# Interface edits in an antibody Fv against a bacterial NIPSNAP domain-containing protein

The target, a bacterial NIPSNAP domain-containing protein: MITYIELWKAKSTWNDLSKEERENYTNGLGPAIQKLLDNGVQIISWGANDTATVKKVGYDYFAVWSFPSEDAAREFEKMVESVGWHNYFDQVNASGMTTSPQEVIGQMIQAEALAV

The starting Fv: VH: EVQLQESGPSLVKPSQTLSLTCSVTGDSITSDRWSWIRKFPGNKLEYMGYIGKSGSTYYHPSLKSRISITRDTSKNQYYLQLNSVTTEDTATYYCARHLFDYWGQGTSVTVSS VL: DIVLTQSPATLSVTPGDSVSLSCRASQSVLNQLHWYQQKSHESPRLLIKYASKLESGIPSRFSGSGSGTDFTLSINSVETEDFGMYFCQQSLQLHFTFGGGTKLEIK

Here is the predicted structure of the unmutated complex.
Amino acid sequence: MITYIELWKAKSTWNDLSKEERENYTNGLGPAIQKLLDNGVQIISWGANDTATVKKVGYDYFAVWSFPSEDAAREFEKMVESVGWHNYFDQVNASGMTTSPQEVIGQMIQAEALAV
Amino acid sequence: EVQLQESGPSLVKPSQTLSLTCSVTGDSITSDRWSWIRKFPGNKLEYMGYIGKSGSTYYHPSLKSRISITRDTSKNQYYLQLNSVTTEDTATYYCARHLFDYWGQGTSVTVSS
Amino acid sequence: DIVLTQSPATLSVTPGDSVSLSCRASQSVLNQLHWYQQKSHESPRLLIKYASKLESGIPSRFSGSGSGTDFTLSINSVETEDFGMYFCQQSLQLHFTFGGGTKLEIK
């Protein structure tokens, strides 16, 4: 299982769209998202970043996903590129194998460099 | 009713700058995005770029080094500037609104020595 | 760039015939595919937006279908005013691209 975090904000190219264009773009994504869910991808949470958050990131929205495999995550990234998402949004990602707090803390204590 | 009208020279010499004006009536150029599109001999249409609501621009990558789209909101006009033209820039040039519900009549531009 | 391939290049028909024009994209454009008509000495005219939505003022004999990579413009019972060029255009990627066109001409 891979945990995958997306953080994005709109570019001027998104803001320049009409409401109708934004609606048609986002509605066109629905079937692609449903296909991911049908293939074992899970939405953990989506939301808007709160402006009151301490040490907040410079992005407006977040999404957290669970992928059944690395291959599923790579296919997701290809789909995101193919639908033109990055024309409209500046985005950063974080992802990796879902483990446990105990495993992560253990790695921090040993001060090992993480393998890619 | 929204109307667009292109104006500018019909003949430009190679290496010069092509400058066109689109005059808009019936809508404000700050309320939508406004594009330039050209049609080559042989009926090939090419999207060139736009100027958006805020005045931000987007240009086709193949033209990015030579193209500039600007506007004058007080005249409700927007402009195309295409630098260093060649005979391959010979085309009919259109201005168009949005995702392309209104078009100008087009202006024919020939690049020739 | 997303390449849009229109076929046939030319379609010769008699008024009253029903026709279908094809547009194939080199990669998925979702429903972000639009159809234009251009008659001789006229500007392009938007017919269909988002694959299947008929633009206001366009006769109901025009319809569009498809999604992803394969799209069709249909004209039920062609009228003499329908002859001209037809272009598809994608808006999924910002550097919008047009198909090469289909010429609809009288047989």
């Amino acid at each position: 299982m891979i945990t995958y975090i997306e953080l994005w904000k709109a570019k001027s190219t998104w803001n320049d769209l009409s409401k109708e264009e934004r609606e048609n773009y986002t509605n066109g994504l629905g079937p692609a998202i449903q296909k991911l869910l049908d293939n074992g991808v899970q939405i953990i949470s989506w939301g808007a970043n709160d402006t009151a958050t301490v040490k907040k990131v410079g992005y407006d929205y977040f999404a957290v996903w669970s992928f059944p495999s690395e291959d599923a995550a790579r296919e997701f990234e290809k789909m995101v590129e193919s639908v033109g998402w990055h024309n409209y949004f500046d985005q950063v990602n974080a992802s990796g194998m879902t483990t446990s707090p105990q495993e992560v803390i253990g790695q921090m204590i040993q001060a090992e460099a993480l393998a890619v | 009713e929204v109307q667009l009208q292109e104006s500018g020279p019909s003949l430009v010499k190679p290496s010069q700058t092509l400058s066109l004006t689109c005059s808009v009536t019936g809508d404000s150029i700050t309320s939508d995005r406004w594009s330039w599109i050209r049609k080559f001999p042989g009926n090939k249409l090419e999207y060139m770029g736009y100027i958006g609501k805020s005045g931000s621009t987007y240009y086709h990558p193949s033209l990015k080094s030579r193209i500039s789209i600007t506007r004058d909101t007080s005249k409700n006009q927007y402009y195309l500037q295409l630098n260093s033209v060649t005979t391959e820039d010979t085309a009919t040039y259109y201005c168009a609104r949005h995702l392309f519900d209104y078009w100008g009549q087009g202006t024919s531009v020939t690049v020739s020595s | 760039d997303i390449v849009l391939t229109q076929s046939p290049a030319t379609l010769s028909v008699t008024p009253g015939d029903s026709v279908s024009l094809s547009c194939r994209a080199s990669q998925s454009v979702l429903n972000q595919l639009h159809w234009y008509q251009q008659k001789s000495h006229e500007s392009p005219r938007l017919l269909i937006k988002y694959a299947s939505k008929l633009e206001s003022g366009i006769p109901s004999r025009f319809s569009g279908s498809g999604s992803g990579t394969d799209f069709t413009l249909s004209i039920n019972s062609v009228e003499t005013e329908d002859f001209g060029m037809y272009f598809c255009q994608q808006s999924l990627q910002l550097h919008f691209t047009f198909g090469g066109g289909t010429k609809l001409e009288i047989k």

The site is largely helical and draws on two target segments, Ser12 to Leu29 and Ser82 to Tyr88. Binder residues are marked HC (heavy chain) or LC (light chain), and unmarked residues belong to the target. Numbering is sequential along each chain. All structures and outcomes are computed rather than measured, so real binding may differ.

At the start, HC Arg33 and LC Lys49 form salt bridges with Glu21 and Glu20, respectively. HC Lys53 makes backbone hydrogen bonds with Asp16 and Leu17, close to the like charge of Arg22. LC Tyr50 and LC Lys53 meet Asn24, while LC Gln93 hydrogen-bonds to Asn87 and the Ser82 backbone. LC Leu30, LC Leu92 and LC Leu94 supply nonpolar packing. Each candidate is built on and compared with the baseline, the best design so far.

## 1. HC G52Y

HC Gly52, in CDR-H2, only grazes Asp16. The predicted change in binding with tyrosine is a decrease, and glycine stays. The new ring packs against Asp16, and HC His98 gains packing and a hydrogen bond with Ser18. These gains do not explain the result, although a bulky residue may strain a loop suited to glycine.

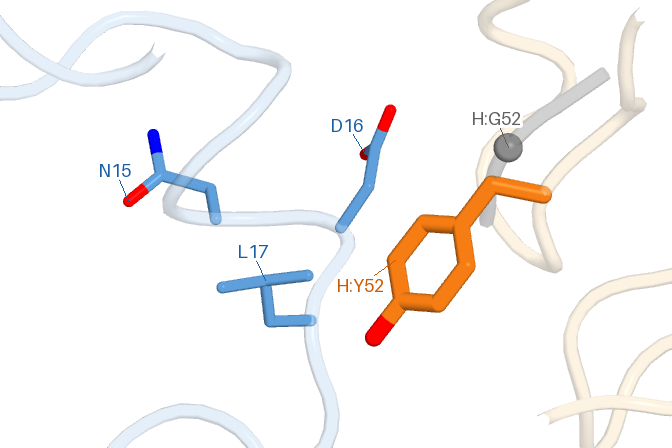
HC G52Y, with the old residue in gray, the new one in orange, and target Asn15, Asp16 and Leu17 in blue. Throughout, dashed lines are the polar contacts of just the one model drawn; some don't hold up in repeat predictions, and the text doesn't count them.

## 2. HC L99P

HC Leu99, in CDR-H3, makes marginal contact with Glu21. The prediction for proline is that it enhances binding, and this candidate becomes the baseline. Contact with Glu21 remains marginal, so the benefit may come from proline restricting the backbone and holding the loop in a useful shape.

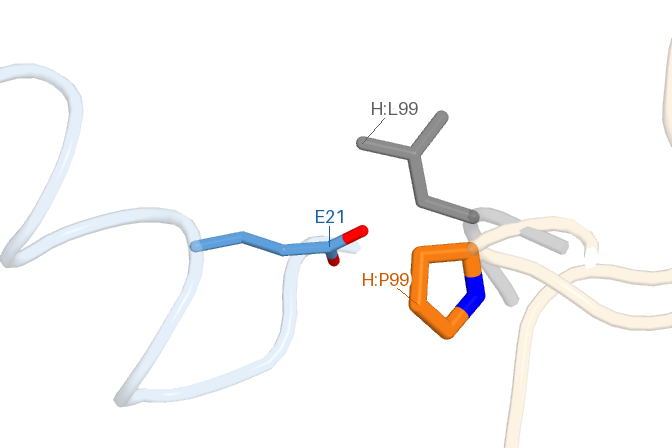
HC L99P beside target Glu21.

## 3. LC L33F

LC Leu33, in CDR-L1, has no consistent contact with the target. With phenylalanine in place, the Fv is expected to bind about as well, and the baseline stands. The ring also stays off the target. Elsewhere, HC Lys53 gains packing against Asp16, while LC Leu92 leaves Tyr25 and LC Gln93 loses hydrogen bonds to the Glu81 and Ser82 backbones. These shifts may offset one another.

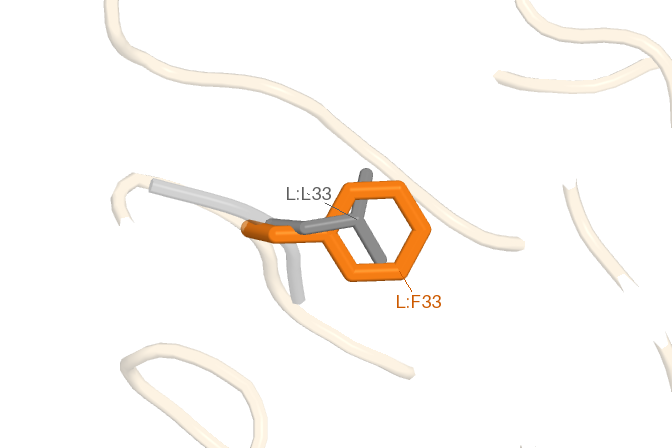
LC L33F, with no target residue near enough to draw.

## 4. HC Y58I

HC Tyr58, in CDR-H2, brushes Thr13. Computed binding shows essentially no change with isoleucine, and the edit is set aside. The branched side chain packs against Thr13, and HC Lys53 against Asp16, but LC Leu92 and LC Gln93 lose the same contacts as in candidate 3. Closer heavy-chain packing seems to be traded for light-chain contacts.

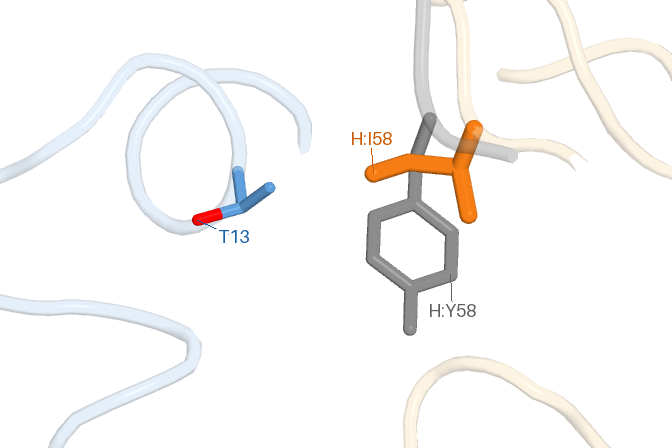
HC Y58I beside target Thr13.

## 5. HC Y50F and HC S56E

In CDR-H2, HC Tyr50 lightly contacts Thr13 and Asp16, and HC Ser56 lightly contacts Ser12 and Asp16. Together, the edits are predicted to leave binding about the same, and neither is kept. HC Phe50, lacking the hydroxyl, grazes only Thr13, while HC Glu56 hydrogen-bonds to Ser12. HC Arg33 gains packing against Leu17. HC Lys53 packs against Asp16 and moves clear of Arg22, but loses its bond to the Leu17 backbone. The separate effects of the edits cannot be resolved.

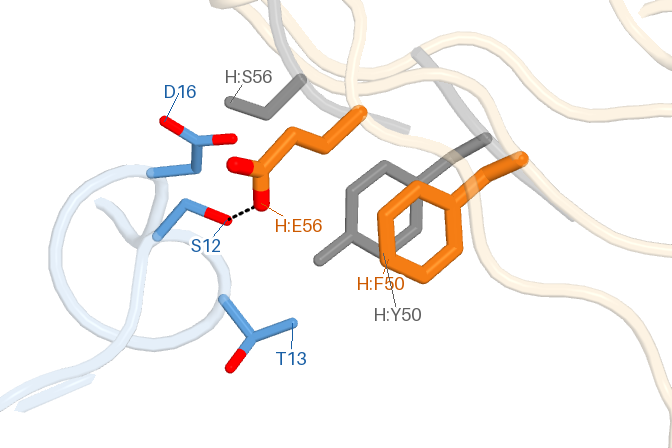
HC Y50F and HC S56E with target Ser12, Thr13 and Asp16.

## 6. LC L94I

LC Leu94, in CDR-L3, rests against Thr13, Asn87 and Tyr88. With isoleucine there, the modelled Fv binds much as before, so leucine remains. The isomer no longer packs against Tyr88, and LC Leu30 loses Val83. Compensation may come from HC Arg33 packing against Leu17 and HC Ser56 hydrogen-bonding to Asp16.

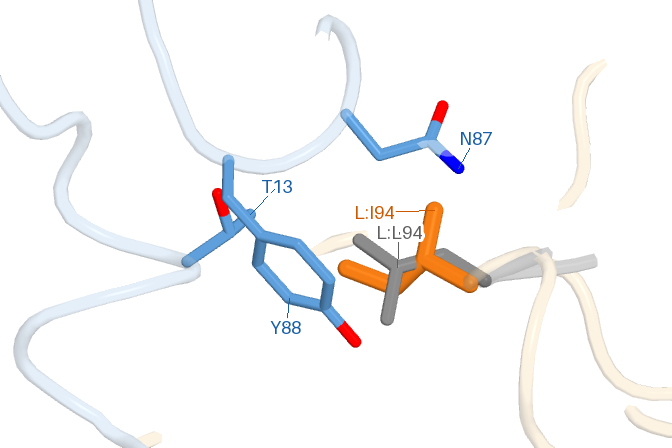
LC L94I among target Thr13, Asn87 and Tyr88.

## 7. LC L30I

LC Leu30, in CDR-L1, lies against Gly28 and Val83. The predicted change with isoleucine is an increase in binding, and the edit joins HC L99P in the baseline. LC Ile30 keeps both contacts and adds Tyr25, suggesting that branching nearer the backbone fits this nonpolar patch better. LC Asn31 gains a hydrogen bond to the Asn24 backbone, while Asp16 gains packing from HC Lys53 and a hydrogen bond from HC Ser56. These gains apparently outweigh LC Leu92 leaving Tyr25 and LC Gln93 releasing the Glu81 and Ser82 backbones.

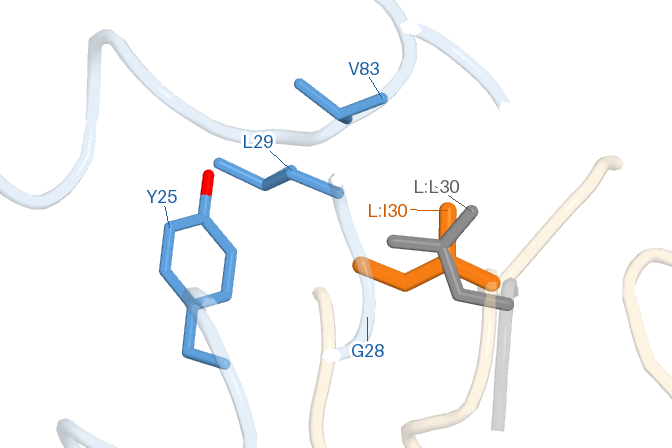
LC L30I with target Tyr25, Gly28, Leu29 and Val83.

## 8. LC Y50H

LC Tyr50, in CDR-L2, packs against Asn24. The prediction for histidine is that it reduces binding, and tyrosine is retained. Histidine still meets Asn24, so the contacts alone give no explanation. Its smaller, more polar ring may cover this part of the helix less effectively.

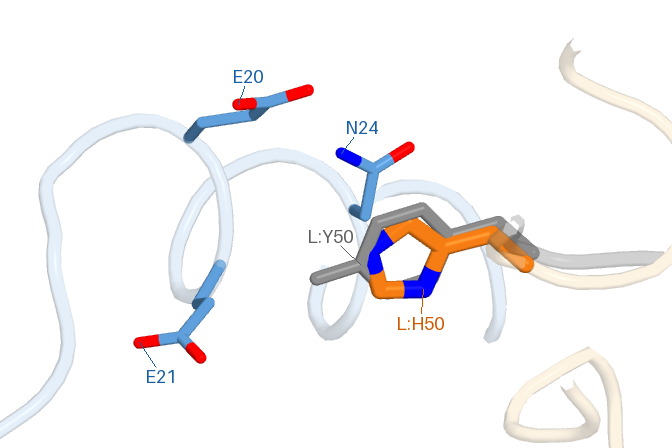
LC Y50H near target Glu20, Glu21 and Asn24.

## 9. LC L33F

LC Leu33, still without lasting target contact, again becomes phenylalanine, now in a loop carrying LC Ile30. With this edit in place, the Fv is expected to bind better, and the candidate becomes the baseline. LC Phe33 stays off the target, but its neighbor LC Gln32 gains packing against Tyr25. The larger side chain may support the loop from behind. Since only LC L30I separates this design from candidate 3, the benefit appears to depend on that edit.

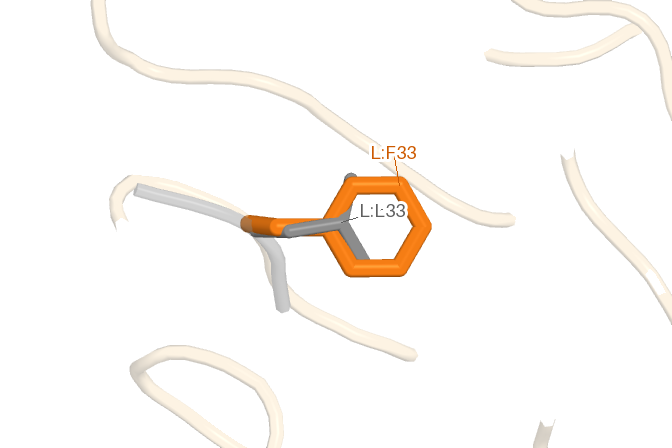
LC L33F, with no target residue within drawing range.

## 10. HC S56G

In this baseline, HC Ser56 hydrogen-bonds to Asp16. Computed binding shows no appreciable change with glycine, and serine stays. Removing the side chain removes the bond and leaves no stable contact. The bond probably contributes little, as is common when water can serve as an alternative partner.

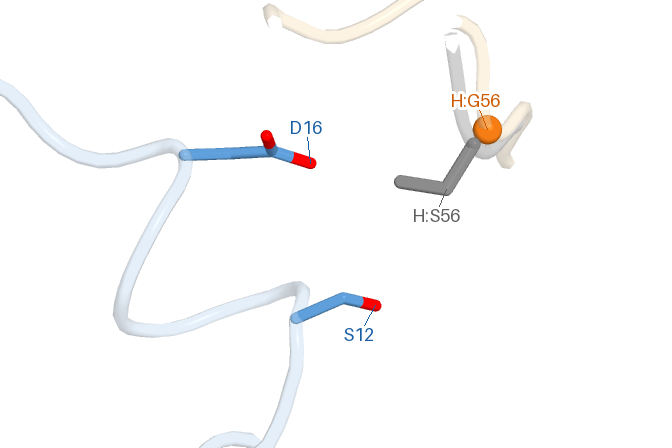
HC S56G near target Ser12 and Asp16.

## 11. LC S52N

LC Ser52 lies in CDR-L2 and does not engage the target. Asparagine is predicted to make little difference to binding and is not adopted. It also finds no regular partner, which suggests that this position lies outside the working interface.

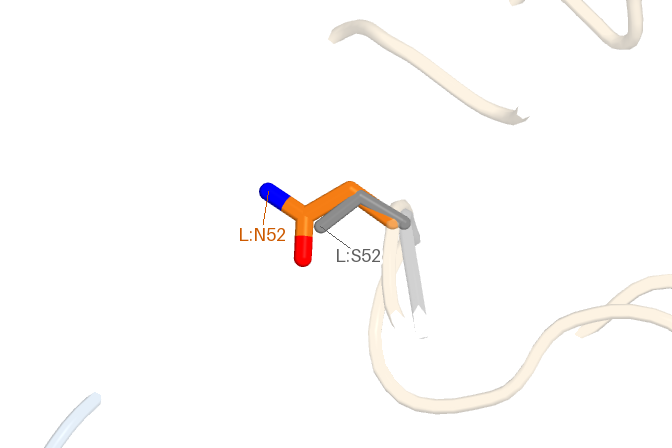
LC S52N, with no target residue close enough to show.

## 12. HC D32H and HC F100L

Neither HC Asp32, in CDR-H1, nor HC Phe100, in CDR-H3, has a persistent target contact. With both edits in place, the modelled Fv binds better, and both enter the baseline. The new residues also stay off the target, but HC Pro99 now packs against Glu21. Removing a negative charge may suit this acidic site, and the smaller leucine may let CDR-H3 settle closer. Neither edit is tested alone, so the credit belongs to the pair.

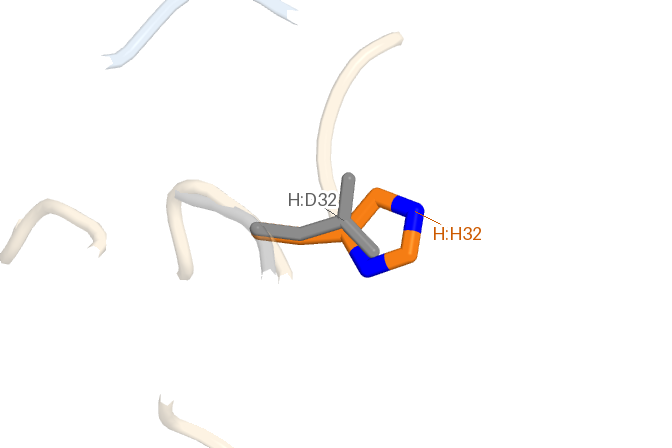
HC D32H, with no target residue near enough to appear.

## 13. HC Y58I

HC Tyr58 now has no consistent target contact. The predicted change in binding with isoleucine is negligible, and the baseline holds. Isoleucine packs against Thr13, as in candidate 4. Similar results in two backgrounds suggest that this contact adds little.

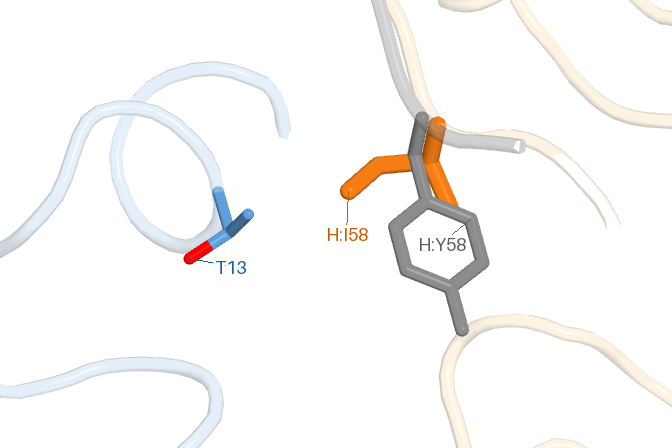
HC Y58I next to target Thr13.

## 14. LC Q32F

LC Gln32, in CDR-L1, lies against Tyr25. The prediction for phenylalanine is that it greatly reduces binding, and glutamine is kept. The ring packs against Asn24, Tyr25 and Gly28, and hydrogen bonds appear from HC Ser56 to Ser12 and from LC Gln93 to the Ser82 backbone. However, LC Ile30 loses Tyr25, LC Asn31 loses its bond to the Asn24 backbone, and HC Pro99 loses its packing against Glu21. Each lost contact arrived with an earlier improvement. The rigid ring probably wedges against the helix and displaces better-placed neighbors.

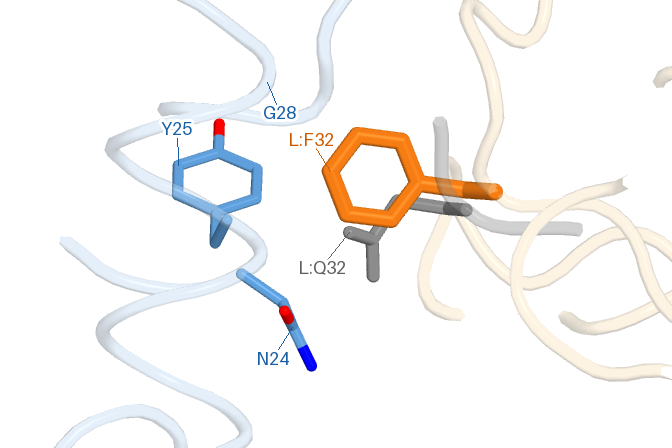
LC Q32F with target Asn24, Tyr25 and Gly28.

## 15. HC S56G

HC Ser56 now only skims Ser12 and Asp16. With glycine in its place, the Fv is expected to bind about equally well, and the baseline is unchanged. Glycine makes no lasting contact, supporting the inference from candidate 10 that this side chain is dispensable.

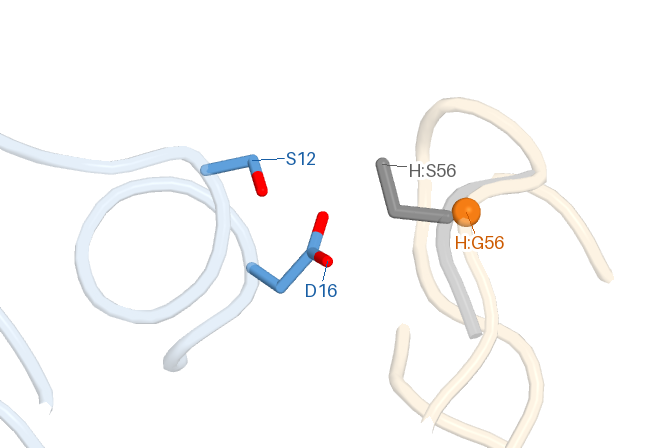
HC S56G alongside target Ser12 and Asp16.

## The resulting design and what the target favors

The best design is candidate 12, which carries HC D32H, HC L99P, HC F100L, LC L30I and LC L33F. It is predicted to bind far better than the starting Fv, and its interface is modelled with confidence.

Its sequence: VH: EVQLQESGPSLVKPSQTLSLTCSVTGDSITSHRWSWIRKFPGNKLEYMGYIGKSGSTYYHPSLKSRISITRDTSKNQYYLQLNSVTTEDTATYYCARHPLDYWGQGTSVTVSS VL: DIVLTQSPATLSVTPGDSVSLSCRASQSVINQFHWYQQKSHESPRLLIKYASKLESGIPSRFSGSGSGTDFTLSINSVETEDFGMYFCQQSLQLHFTFGGGTKLEIK

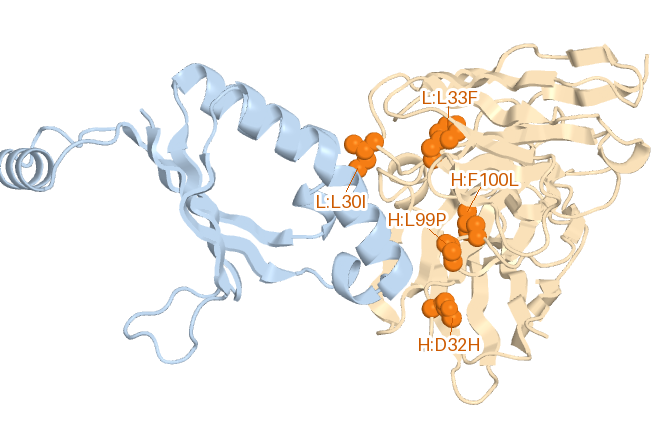
The whole final complex, with the target in pale blue, the binder in pale orange and side chains that differ from the start as orange spheres.

The predictions favor a binder that meets the target's acidic stretch with basic residues: HC Arg33 at Glu21, LC Lys49 at Glu20 and HC Lys53 at Asp16, although none of these is varied. Nonpolar side chains carry much of the remaining interface, with LC Ile30 against Tyr25, Gly28 and Val83, LC Leu92 against Val83, and LC Leu94 against Thr13, Asn87 and Tyr88. Asn24 takes hydrogen bonds from LC Asn31 and LC Lys53, and packing from LC Tyr50.

The predictions also favor edits that appear to shape the loops: proline at HC 99, phenylalanine at LC 33 once LC Ile30 is present, and HC His32 together with HC Leu100. HC 56, HC 58, LC 52 and LC 94 tolerate the substitutions tried without gaining from them. The edits to avoid are tyrosine at HC 52, histidine at LC 50 and, above all, phenylalanine at LC 32, where added local contact appears to cost the fit of the surrounding residues.